User: What is the target, and where does the binder sit on it? The binder is a 76-residue minibinder, and these are the sequences.

Target: MFFIRIARRTDCGQLAEIMKTWPENQETDIDILTLHLTKNGFSEKPVFSIFIAEDSTRVPVVSSGSASIVGWVLFSRIYSTWEGRSLRLDTIFVVPEFRRQGVGTALLRSVIQMCRAVGCQRIDCCPRAKNKGLIRLLEKHQARDLNEVEGWSFYQLNRDCMRKLEQQQ

Starting design: FLSQPFDPKNEKQKQYLMDKFDISKKQLKGLLDMLKDNSGLPLSFFSLNFIVMIFDYLKRTGEMNDELLERLEAAN

Modelled complex:
């Protein structure tokens, strides 16, 4: 059994610990991950929001050592010149032990409901192809794969690329 | 308590929201009207917890003040 809530600044440590277990983050200092989450999500002008799925059977008693976060969704505001205010869904993560129990569905539906509640027009998401679970979840909710239906492509100019281009001047 | 559907006639639920977000009864009505207008759904569709999540989001993004100003101006 789980419930959905908005993330608090105090969740950043636990979130960073989970993110640290990802291969992409193994070389990143956990204190830096925590700082970036705190700074960018819980400052005066946050650039993202997180909804948390929390295990209702693990009632954290102040400063509990038990991990209670079983999933989360990270999303941010964006703007489209064609459709106006929109949300970008960055990721949905569910702890492996709680998968196939409706956690991902609840997280996605919470963002959909938030989107409607605040007057946003659409939700954009660019999942990795290997993330079959997220893709299946999106398709179950009638999301369109714009690469397939309209031929869109996803491009990225990363930090190293931009630095090299600037130096070539 | 938080898992219960929101009921506009439930004074405990309304007082909880007013206290938690430091807003007046008129301001609360404005935010709840915004929720109905934007979603197209009755308020009872939302749990009290989800309304807390919406208000918390609006407060953190700075949009709560903009919505209250718009609703107050429309009331005049």

Expert: The target is a putative diamine acetyltransferase from Ixodes ticks. Its site combines a helical stretch, including S110, Q113, M114, R116, A117 and V118, with strand residues such as I4, I6, S49, F51, F75 and R77 and a few neighboring loops. Much of this surface is nonpolar, with arginines adding positive charge. The binder lays helix 3 across the site, while helix 2 meets the region around target A117.

All structures here are computer models, and the effects on binding are predicted from their interfaces, not measured.

User: What does R60Q, in the binder's helix 3, do?

Expert: This mutation is predicted to be helpful. Binder R60 rests against target I6 and F42 and hydrogen bonds to the backbone of A7. Q60 keeps the I6 contact and the hydrogen bond but leaves F42. Elsewhere, binder N38 trades its packing and hydrogen bond at target A117 for contact with V118.

The contacts do not clearly explain the gain, though a shorter, neutral side chain may make the same hydrogen bond at less cost on a site rich in arginine. Q60 enters the working design.

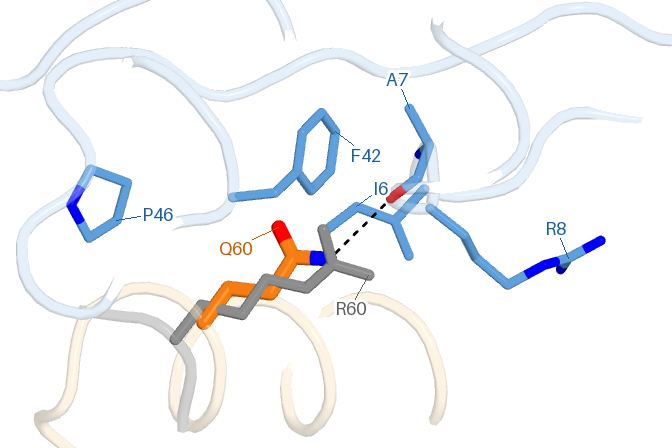
R60Q beside target I6, A7, R8, F42 and P46, with the old side chain in gray, the new one in orange and target residues in blue. Throughout, dashed lines are the polar contacts of just the one model drawn; only those that persist from model to model count as bonds in the text.

User: And Q60D at the same position?

Expert: That is predicted to be harmful. Binder D60 only grazes target I6 and P46, and the hydrogen bond to A7 is gone. Aspartate is shorter than glutamine or arginine and, unlike them, has no side-chain hydrogen bond donor, which probably makes it a poor partner for this stretch of backbone. Q60 stays.

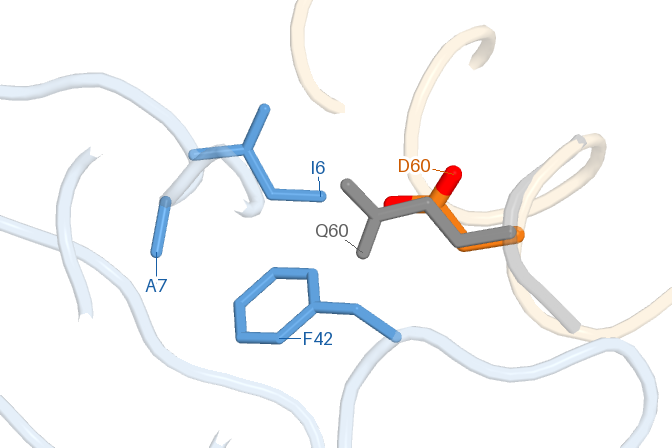
Q60D with target I6, A7 and F42.

User: What about I54V and Y57F together, both in helix 3?

Expert: The pair is predicted to be harmless, but brings no clear benefit. Binder I54 touches target M114 and A117, whereas the smaller V54 reaches only M114. Binder F57 retains the tyrosine's contacts with target S49, F75, M114 and V118, and adds I6 and R77. Binder N38 regains its hydrogen bond to target A117 and meets G119, while binder F50 exchanges target S110 for A117.

The tyrosine hydroxyl may be dispensable, although the two mutations could be offsetting each other. The working design keeps I54 and Y57.

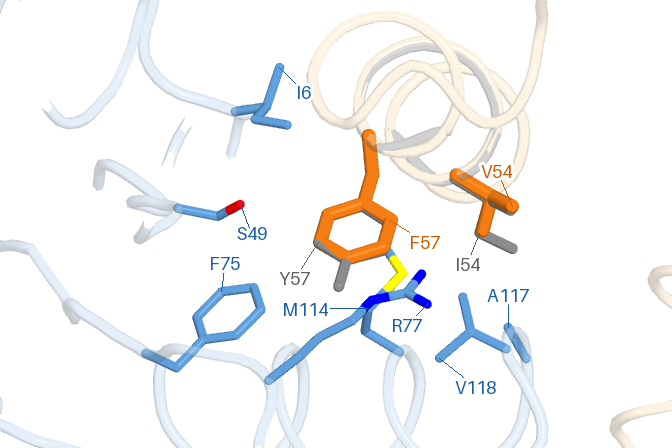
I54V and Y57F among target I6, S49, F75, R77, M114, A117 and V118.

User: How does Y57R fare?

Expert: It is predicted to be very harmful. The variant has no reliable modelled placement on the target, so its contacts are unknown. Binder Y57 lies among target S49, F75, M114 and V118, a largely nonpolar patch close to R77. Arginine would remove the aromatic ring and bring a positive charge near another, a likely reason for the loss. The mutation is dropped.

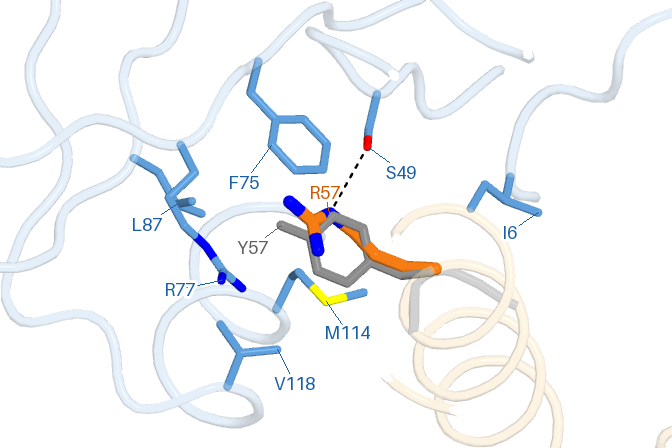
Y57R with target I6, S49, F75, R77, L87, M114 and V118.

User: Suppose the step is Y57W with Q60M.

Expert: This combination is predicted to be strongly harmful, and no dependable bound arrangement emerges. Tryptophan is aromatic but may be too bulky for the space between target F75, M114 and V118. Methionine cannot reproduce the hydrogen bond from binder Q60 to target A7. Either change or both could be responsible, and neither is kept.

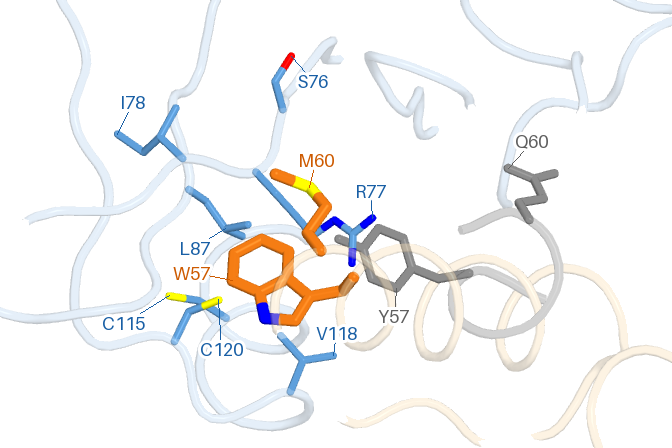
The Y57W and Q60M variant laid onto the working design's pose, with target residues including R77, L87, C115 and V118.

User: What happens with N49F and Y57K, again in helix 3?

Expert: Together they are predicted to be severely harmful, leaving the binder's position uncertain. Binder N49 hydrogen bonds to the backbone of target I4, which a phenylalanine side chain cannot do. Lysine would put a charge where the Y57 ring meets nonpolar target residues. The resemblance to Y57R makes lysine a plausible cause, but this step does not isolate it. The working design is unchanged.

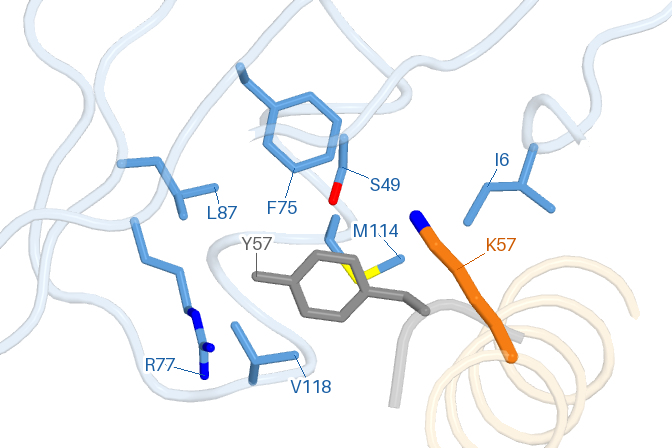
Y57K, in the variant laid onto the working design's pose, near target S49, F75, R77, M114 and V118.

User: And M53Y, one helical turn from position 57?

Expert: The prediction is that it is very harmful. Binder M53 fits against target strand residues I4, R5 and F51, while the tyrosine variant cannot be placed with confidence. Methionine can bend to follow a surface, and a broad, rigid ring probably cannot fit the same space without displacing the helix. M53 remains.

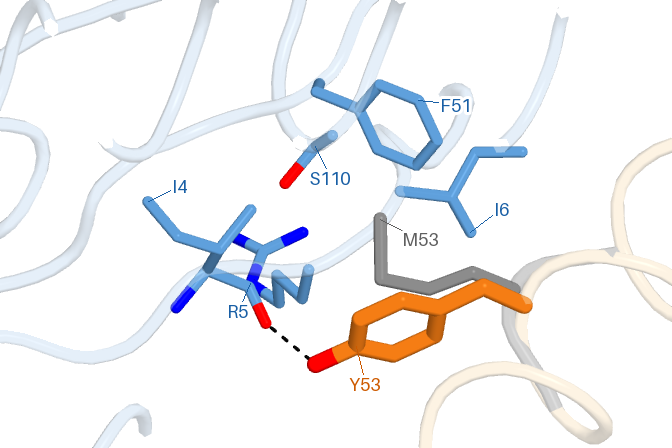
M53Y beside target I4, R5, I6, F51 and S110.

User: What does T61D do, at the end of helix 3?

Expert: T61D is predicted to be highly harmful. Binder T61 leans on target R77, so an acid might look like a natural partner, yet the variant yields no trustworthy complex. Aspartate may lose threonine's packing without bringing its charge into a useful position, and it is generally unfavorable at a helix's C-terminal end. The working design retains T61.

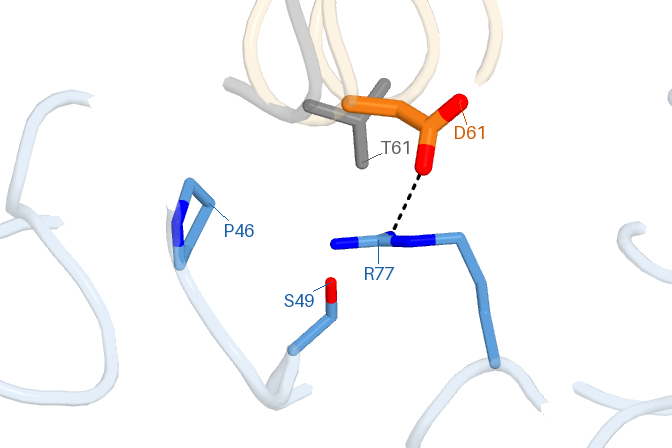
T61D with target P46, S49 and R77.

User: How about N38L in helix 2 along with I54N in helix 3?

Expert: That step is predicted to be very harmful, with no convincing placement of the binder. In the working design, binder N38 touches target V118, and binder I54 covers target M114 and A117. Asparagine at 54 would set a polar amide on that nonpolar surface, while leucine at 38 loses the ability to hydrogen bond through its side chain. Their shares of the damage cannot be separated, and both are discarded.

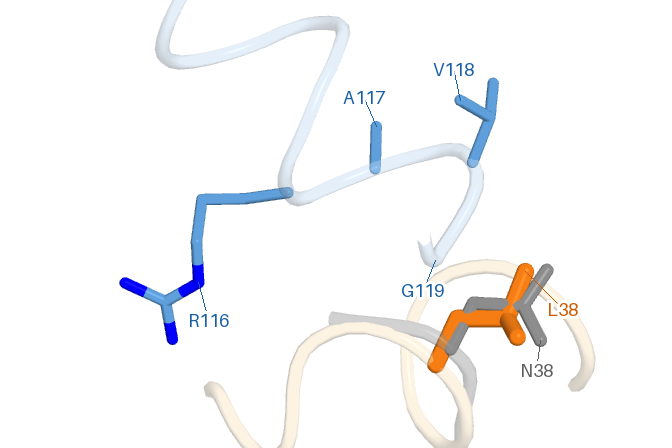
N38L, in the variant laid onto the working design's pose, beside target R116, A117, V118 and G119.

User: What about L41M, in the loop after helix 2, with F50Y in helix 3?

Expert: These mutations are predicted to be harmful as a pair. Binder M41 lies against target R116 just as leucine does. Binder Y50 keeps target S110 and Q113 but loses the phenylalanine's contact with M114. Binder N38 picks up the hydrogen bond to target A117 and contact with G119.

The added hydroxyl may shift the ring away from nonpolar packing, though L41M could also contribute. Neither carries forward.

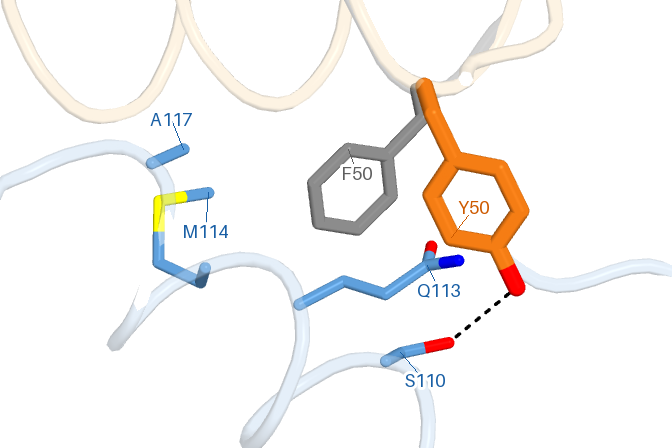
F50Y against target S110, Q113, M114 and A117.

User: And L35I, in helix 2?

Expert: It is predicted to be helpful. Binder I35 only brushes target A117, where leucine makes fuller contact, so the gain does not seem to come from its own packing. Nearby, binder N38 hydrogen bonds to the backbone of target A117 and touches G119, and binder S39 gains a hydrogen bond between its backbone and that of target R116.

The altered side-chain shape may let helix 2 settle more favorably. The same N38 contacts also appear in steps that bring no improvement, so they cannot be the whole explanation. I35 joins Q60 in the working design.

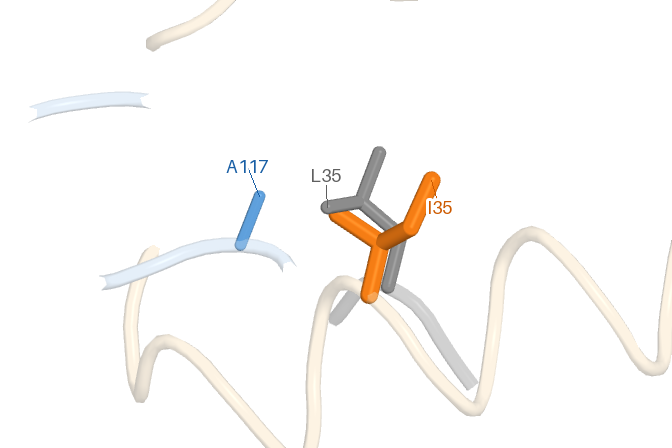
L35I next to target A117.

User: What does the same swap do in helix 3, as L58I?

Expert: There it is predicted to be harmful. Binder L58 makes glancing contact with target V118, and I58 has no consistent contact with the target. So small a change explains little. Isoleucine branches close to the backbone and may disturb the helix or the binder's own packing. L58 is retained.

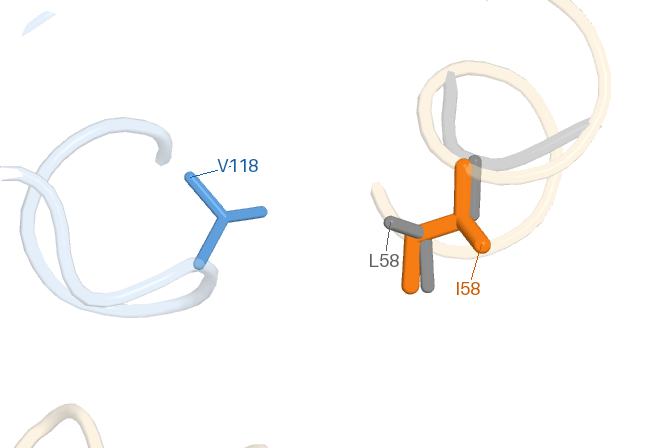
L58I near target V118.

User: How does Y57H compare with the working design?

Expert: Histidine is predicted to be harmful. Binder H57 still meets target F75 and M114 but loses S49 and V118. Its smaller, more polar ring seems to fill the patch only in part. That would account for its ranking below tyrosine while costing less than arginine, which has no ring. Y57 stays.

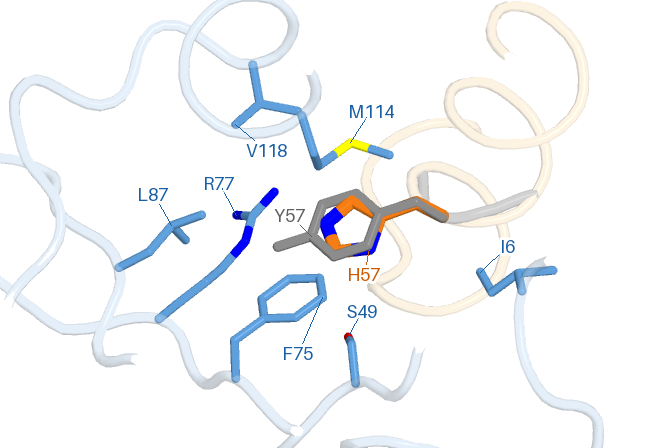
Y57H among target I6, S49, F75, R77, L87, M114 and V118.

User: And T61E?

Expert: This mutation is predicted to be harmful too. Binder E61 keeps the packing against target R77 and adds a salt bridge to it, so the contacts do not explain the result. Glutamate's longer reach may be why it does less damage than aspartate, but the ion pair may not repay the cost of taking a charge partly out of water. With both acids disfavored, T61 remains.

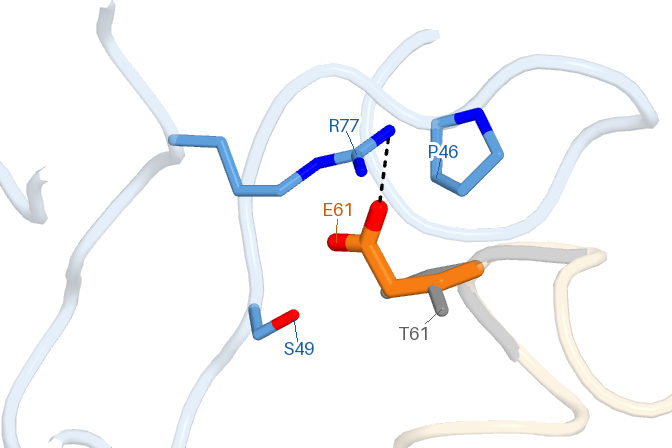
T61E with target P46, S49 and R77.

User: What comes of L41E together with F50M?

Expert: The step is predicted to be helpful. Binder E41 preserves the packing against target R116 and adds a salt bridge. Binder M50 touches target S110, Q113 and M114, as phenylalanine does. Other contacts form as well: binder I35 settles onto target A117, the backbone of binder F45 hydrogen bonds to target Q113, and binder F46 rests against that same glutamine.

Charge pairing and a more flexible side chain at 50 may together let the loop approach the target helix, but neither mutation can be credited alone. Both enter the working design.

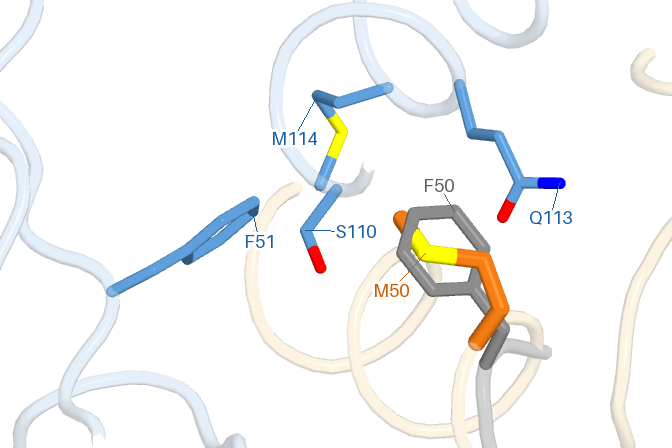
F50M beside target F51, S110, Q113 and M114.

User: Which design is best overall?

Expert: It is the one carrying L35I, L41E, F50M and R60Q. It is predicted to bind far better than the starting design, and its interface is modelled with confidence.

Final design: FLSQPFDPKNEKQKQYLMDKFDISKKQLKGLLDMIKDNSGEPLSFFSLNMIVMIFDYLKQTGEMNDELLERLEAAN

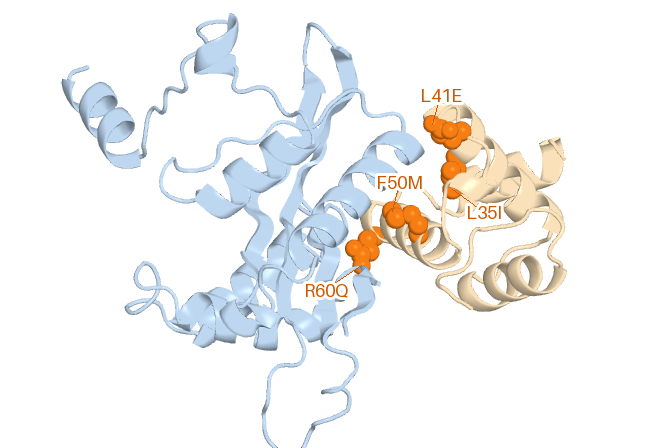
The whole final complex, with the target in pale blue, the binder in pale orange and the side chains that differ from the start as orange spheres.

User: So what does this target want from a binder?

Expert: The predictions favor a closely fitted, mostly nonpolar face on helix 3. Binder M53 supplies a flexible side chain for target I4, R5 and F51, and binder M50 and I54 cover target M114. Position 57 is best served by a six-membered aromatic ring against target F75, M114 and V118, with tyrosine retained and phenylalanine tolerated alongside I54V.

Around that core, they favor neutral amides that hydrogen bond to the target backbone: binder N49 to I4, Q60 to A7 and N38 to A117. Isoleucine is preferred to leucine at binder position 35, while binder S39, F45 and F46 line the target helix at R116 and Q113. Acids suit particular places, with binder E41 paired to target R116 and binder E63 to target R77 in the best design.

The predictions argue against arginine or histidine at binder position 57, tyrosine at 53, isoleucine at 58, aspartate at 60 and either acid at 61, even where a salt bridge forms. Tryptophan or lysine at 57, tyrosine at 50, asparagine at 54 and nonpolar replacements for the amides also look unfavorable, though the evidence for those comes only from paired mutations.